Interviewer: The target is thioredoxin from Thermoprotei: MPSGVVQLTEANFDEYLGKYPLVIVDFWAEWCMPCKVYAPLFEELAKRYSGRAVFAKVNVDENPSIARRYSIMSIPTTIVFYKGREYERLIGLSPMNMMRLRNIIENLS

The starting binder is a nanobody, numbered sequentially along its chain: EVQLVESGGGLVQTGDSLRLSCAASGSISDLLYMAWFRQAPGKQRELVARVGNDGSTDYADFAKVRFTISRDTAKQTVYLQMSSLRPEDTAVYYCAVSLRDQSYWGQGTQVTVSS

In silico complex, binder last:
Amino acid sequence: MPSGVVQLTEANFDEYLGKYPLVIVDFWAEWCMPCKVYAPLFEELAKRYSGRAVFAKVNVDENPSIARRYSIMSIPTTIVFYKGREYERLIGLSPMNMMRLRNIIENLS
Amino acid sequence: EVQLVESGGGLVQTGDSLRLSCAASGSISDLLYMAWFRQAPGKQRELVARVGNDGSTDYADFAKVRFTISRDTAKQTVYLQMSSLRPEDTAVYYCAVSLRDQSYWGQGTQVTVSS
């Protein structure tokens, strides 16, 4: 199981969703200031739940086809993929979303 | 939820000017900045200019001389005045709004500059 936050692209996105039962994806872009605030919090979760979930990020500017496939309309957006399917999405940076994400990981891992 | 509608694009000739507009609707709280991005065919989206809530501006190098970003706070609208347009400015221009908790972008408006 990969450690830390894995960068996913169009080349490996489907591979990861097929290989790992719980994949949590941060959709972001360099110009997005709240994404930059979120990134270290997401990395802390990746450390906390190492071995229980795969944490990944997708740059929406570099991977527009992935962003379109999941209808990413704002960022940061976190999508939880469970057994290759979208389980839940959390839109924006908020303490409520962080609490919800922790609860999802605890329940599914 | 914020919706962004770009307008003002079109077909123009080298040397022409265009003014792009982007109206934001919906609830805006804790605005960080409004911005313009562009994406030419086969290229990545790139920043053109942004204007902060405090009125500060930031421009890409290619835009510093020829383009001006401004906003009308009362109308929740951001503008991009483009001057001395060149064929390499041909792209879809996207409006973006960044709030404290999330950023949004619009569907884009096409700008095409012919010789």

Designer: Every structure and binding outcome here comes from computation, not from measurement.

Interviewer: The first trial changes the binder's CDR3 loop: S to L at position 98 and D to E at 101. Keep or drop?

Designer: Drop it; predicted binding suffers badly. S98 grazes target M33 and P34, while D101 rests against target L93 and shares a backbone hydrogen bond with it. The variant has no reliable placement, and either mutation could be responsible.

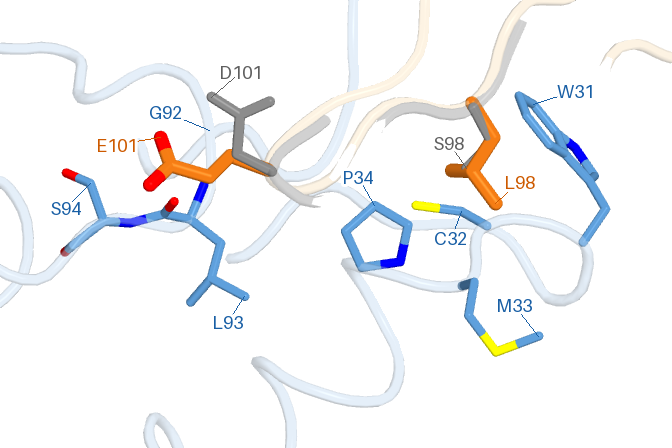
S to L at 98 and D to E at 101, overlaid on the earlier pose near target M33, P34 and L93, with old side chains gray, new ones orange and target residues blue. Here and below, any dashes link polar atoms that lie close in one sampled model; a bond that most other predictions lack is treated as absent in the text.

Interviewer: What consequence does S to R at position 103, also in CDR3, have?

Designer: Predicted binding becomes much weaker. S103 nestles against target W31 and C32 and bonds backbone to backbone with I75. Arginine yields no convincing complex, probably because it is too long for that space.

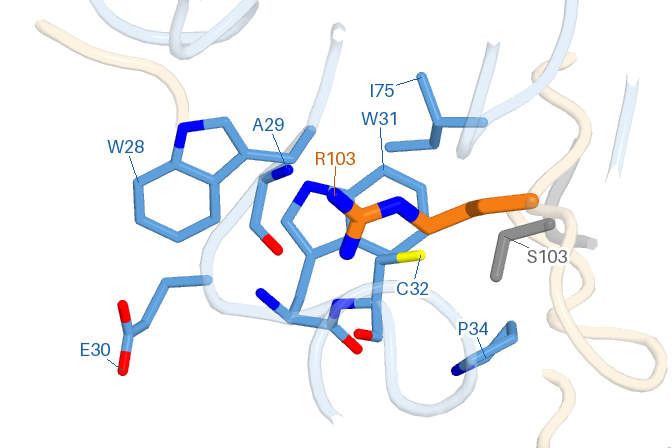
S to R at 103, overlaid on the earlier pose near target W31, C32 and I75.

Interviewer: How do S to G at position 103 and Y to E at 104 change binding?

Designer: They sharply erode it in the prediction, leaving no trustworthy pose. Glycine removes the side chain against target W31 and C32 and may loosen the backbone; glutamate replaces a ring lying on target S74 with a charge. Their effects can't be separated.

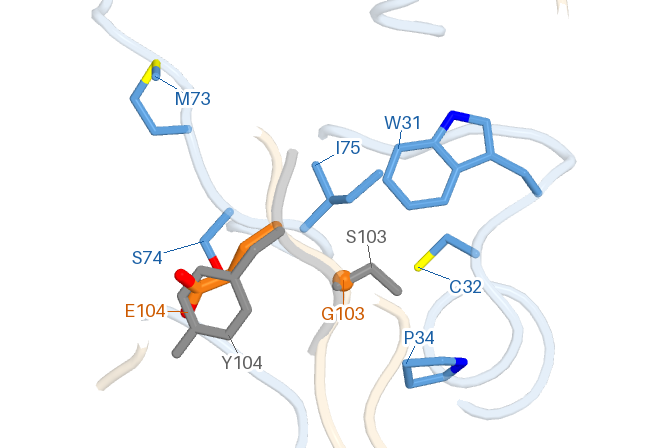
S to G at 103 and Y to E at 104, with target W31, C32 and S74.

Interviewer: Would you keep Y to L at position 33, in CDR1?

Designer: Either way; predicted binding hardly shifts, so the start remains the reference. Y33 hydrogen-bonds to the backbone of target W31. Leucine makes no lasting contact, and binder L32 leaves target M33, so both interactions seem dispensable here.

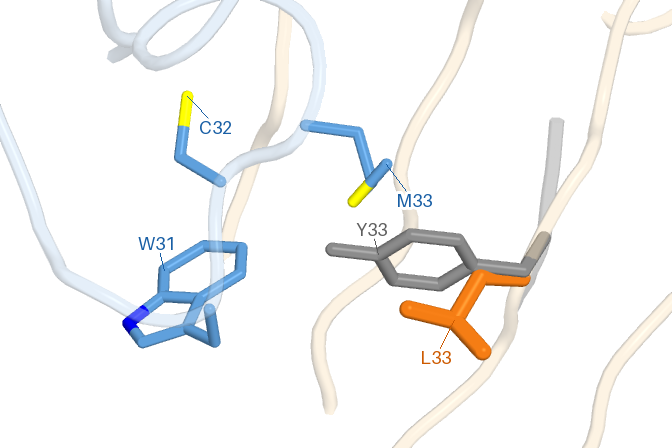
Y to L at 33, with target W31 and M33.

Interviewer: What follows from S to T at position 98 with S to R at 103?

Designer: Much weaker predicted binding, without a dependable pose. Arginine alone already does that, so threonine, beside target M33 and P34, offers no rescue, and its own effect is hidden.

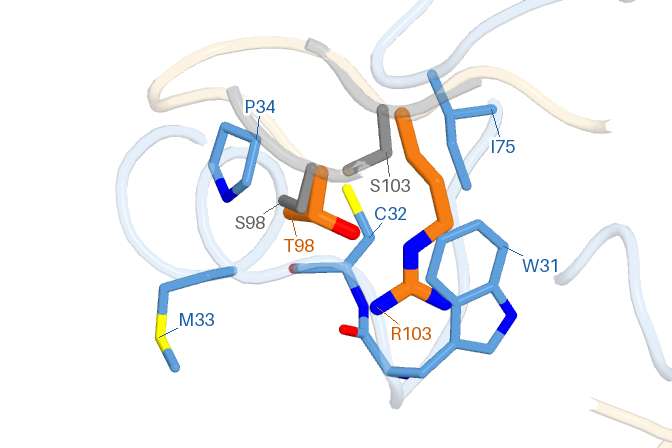
S to T at 98 and S to R at 103, overlaid on the earlier pose near target W31, M33 and P34.

Interviewer: What do A to L at position 96 and Q to W at 102, both in CDR3, do?

Designer: They severely erode modelled binding. A96 sits against target W31, while Q102 hydrogen-bonds to target S74 and touches G92. The variant finds no convincing fit; added bulk at either site could be why.

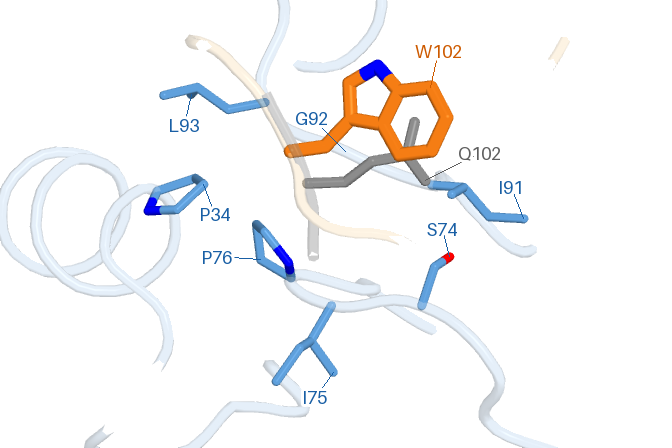
Q to W at 102, with target S74 and G92.

Interviewer: Keep or drop D to Y at position 101 with Q to A at 102?

Designer: Keep it; predicted binding improves, making this the reference. Y101 retains the backbone bond and packing with target L93, a greasy neighbour that may prefer a ring to a charge. A102 gives up the S74 bond and only brushes target P34, I75, P76 and G92. Binder W105 gains a backbone bond with target M73, while binder S103 slips off target C32.

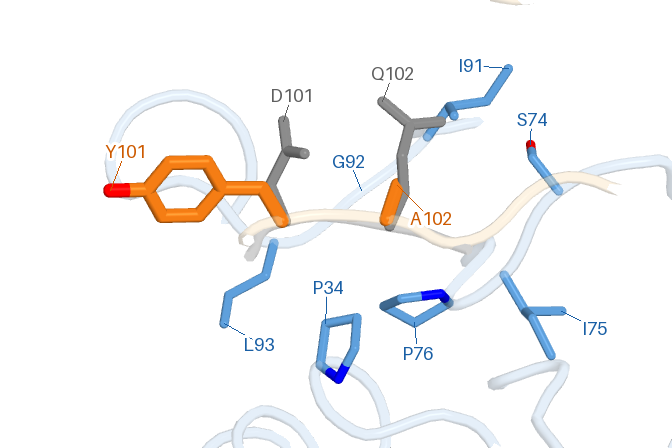
D to Y at 101 and Q to A at 102, with target S74, G92 and L93.

Interviewer: What consequence does reverting A to Q at position 102 have?

Designer: Predicted binding becomes weaker, so alanine stays. Glutamine regains its bond to target S74, and binder S103 touches target C32 again, but binder W105 loses its bond with target M73. A shorter residue may let the neighbouring backbone settle better.

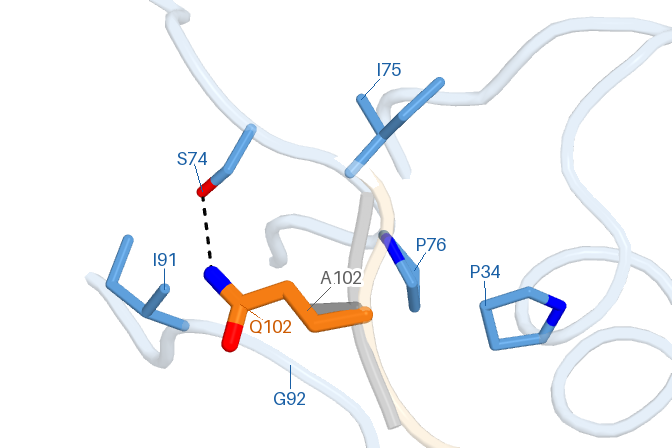
A to Q at 102, with target S74 and G92.

Interviewer: How do S to N at position 98 and R to A at 100, in CDR3, affect binding?

Designer: They leave it about level in the prediction, and neither is carried forward. Both original residues merely skim target P34. N98 adds packing and a hydrogen bond to target M33's backbone, A100 skims P34 and L93, and binder S103 regains target C32. Extra contacts needn't bring a gain.

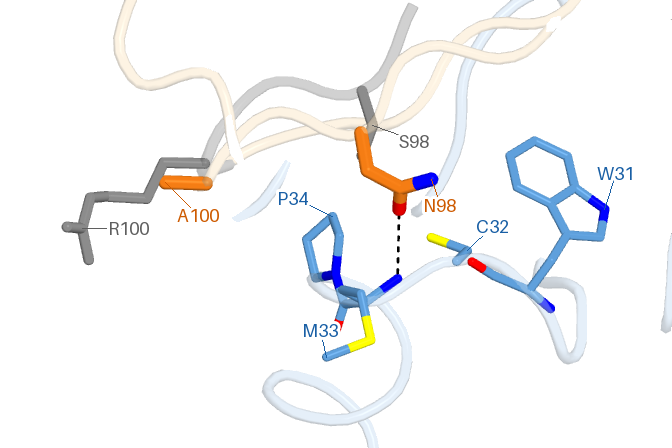
S to N at 98 and R to A at 100, with target M33 and P34.

Interviewer: Would you keep Y to F at position 33 with Y to P at 104?

Designer: Yes; computed binding improves, and this becomes the reference. F33 trades tyrosine's hydrogen bond for packing against target W31. P104 only grazes target M73 and S74, where tyrosine leaned on S74. In the binder's framework, Q39 now meets target P64, and R45 forms a backbone bond with target D61. This trial alone can't divide the credit.

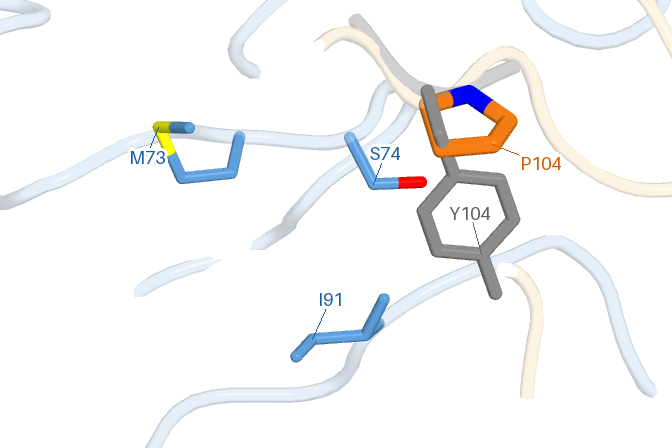
Y to P at 104, with target M73 and S74.

Interviewer: What results from F to K at position 33 with P to L at 104?

Designer: Far weaker predicted binding. Lysine abandons the ring's contact with target W31, though leucine does lean on target S74. The binder also loses L32 against target M33, W105 against S74, and R45's backbone bond with D61. Either mutation may disturb how it sits.

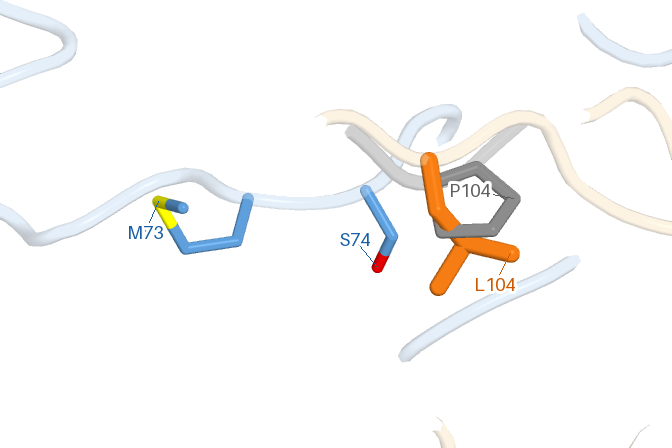
P to L at 104, with target M73 and S74.

Interviewer: How does P to Y at position 104 alone change things?

Designer: It erodes predicted binding, so proline stays. Tyrosine lies more fully against target S74, so contacts don't explain this. Proline may help by stiffening the end of CDR3.

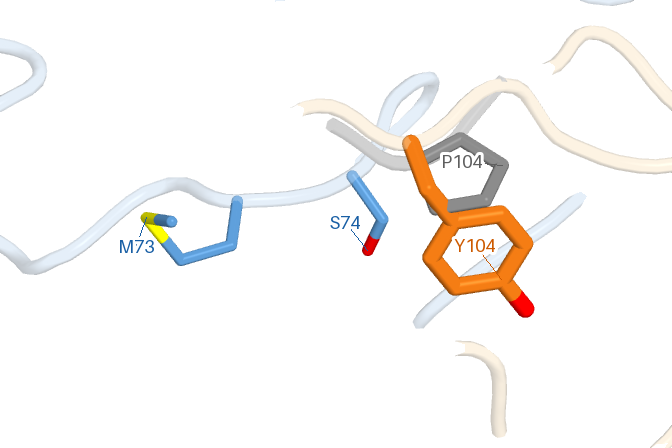
P to Y at 104, with target M73 and S74.

Interviewer: Keep or drop A to T at position 102?

Designer: Keep it as the new reference; predicted binding improves. Alanine's glancing contacts give way to hydrogen bonds with target S74 and the backbone of I75, and binder Q39 bonds to target R68. Threonine seems to supply a polar group without glutamine's length.

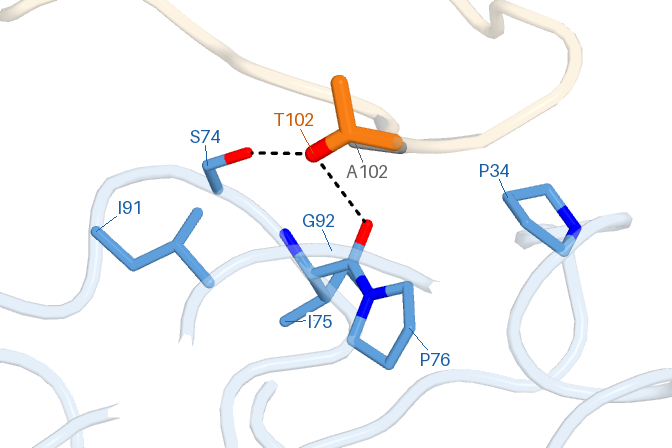
A to T at 102, with target S74 and I75.

Interviewer: What consequence does L to N at position 32, in CDR1, have?

Designer: Predicted binding becomes stronger, and the reference takes on asparagine. Both residues rest against target M33, so the contacts leave the gain unexplained.

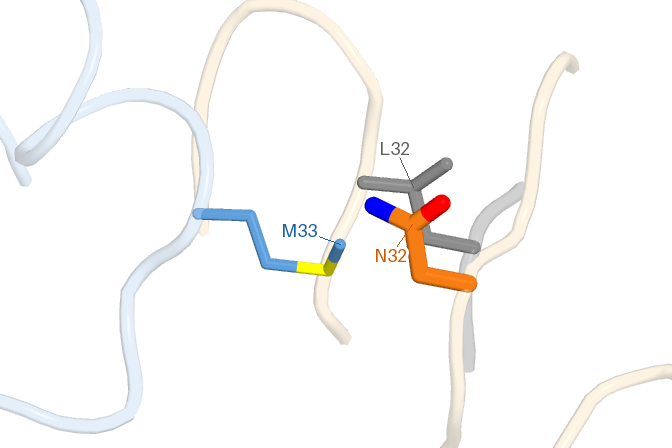
L to N at 32, with target M33.

Interviewer: What does R to Y at position 100 do?

Designer: It greatly erodes modelled binding, with no credible pose left. Arginine only brushes target P34 and L93, and alanine was tolerated in a pair. A broad, rigid ring may crowd the loop.

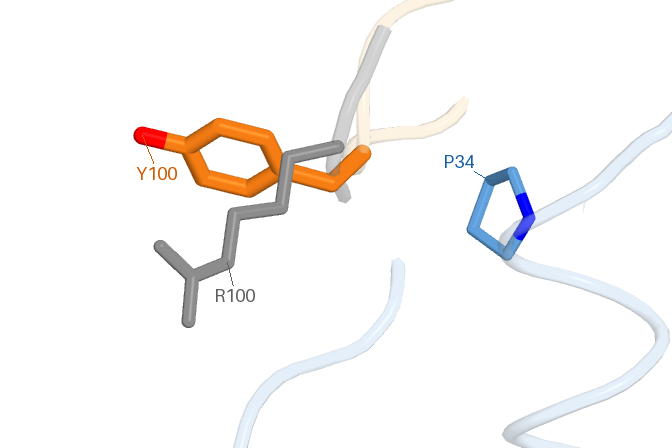
R to Y at 100, overlaid on the earlier pose near target P34.

Interviewer: Would you keep S to F at position 98 with S to H at 103?

Designer: Drop it; predicted binding suffers heavily, and the placement becomes unreliable. S98 skims target W31, M33 and P34, while S103 fits against W31 and C32 and bonds to I75. Either ring could be too large.

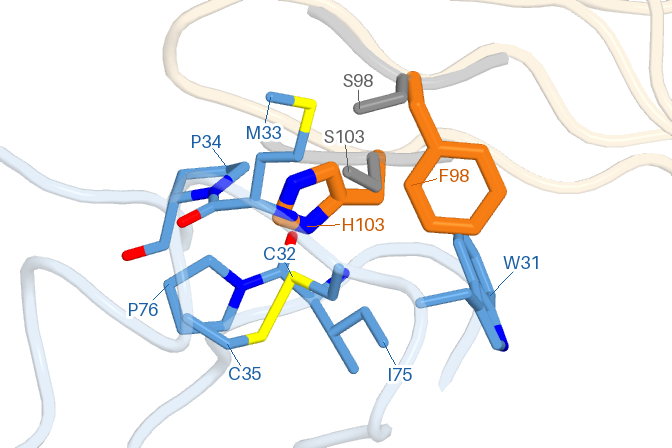
S to F at 98 and S to H at 103, overlaid on the earlier pose near target W31, M33 and I75.

Interviewer: Which design comes out best overall?

Designer: The one carrying N32, F33, Y101, T102 and P104, predicted to bind far better than the start, with a confidently modelled interface: EVQLVESGGGLVQTGDSLRLSCAASGSISDLNFMAWFRQAPGKQRELVARVGNDGSTDYADFAKVRFTISRDTAKQTVYLQMSSLRPEDTAVYYCAVSLRYTSPWGQGTQVTVSS

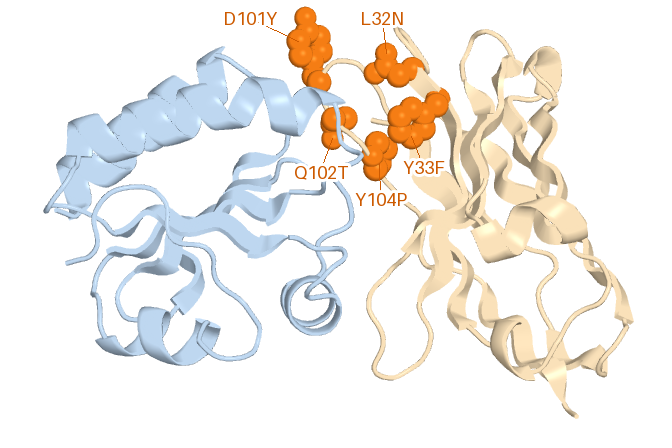
The final complex, target pale blue and binder pale orange, with side chains that differ from the start as orange spheres.

Interviewer: What does this target want from a binder?

Designer: The predictions favor surrounding target W31 with nonpolar side chains, here binder F33, F37, A96 and W105. They also favor backbone pairing with the target's loops: binder Y101 with L93, S103 with I75, and W105 with M73. Around that core, binder N32 meets target M33, Q39 meets P64, Q44 meets E62, and R45 forms a salt bridge with D61.

Within CDR3, they favor a short polar residue at 102 bonding to target S74, serine at 103 and proline at 104; tyrosine works at 101 but is never tested alone. Avoid arginine at 103, tyrosine at 100, and returning to glutamine at 102 or tyrosine at 104. Bulky hydrophobic residues at 96, 98 or 102, and lysine at 33, are suspect too, though they appear only in paired mutations.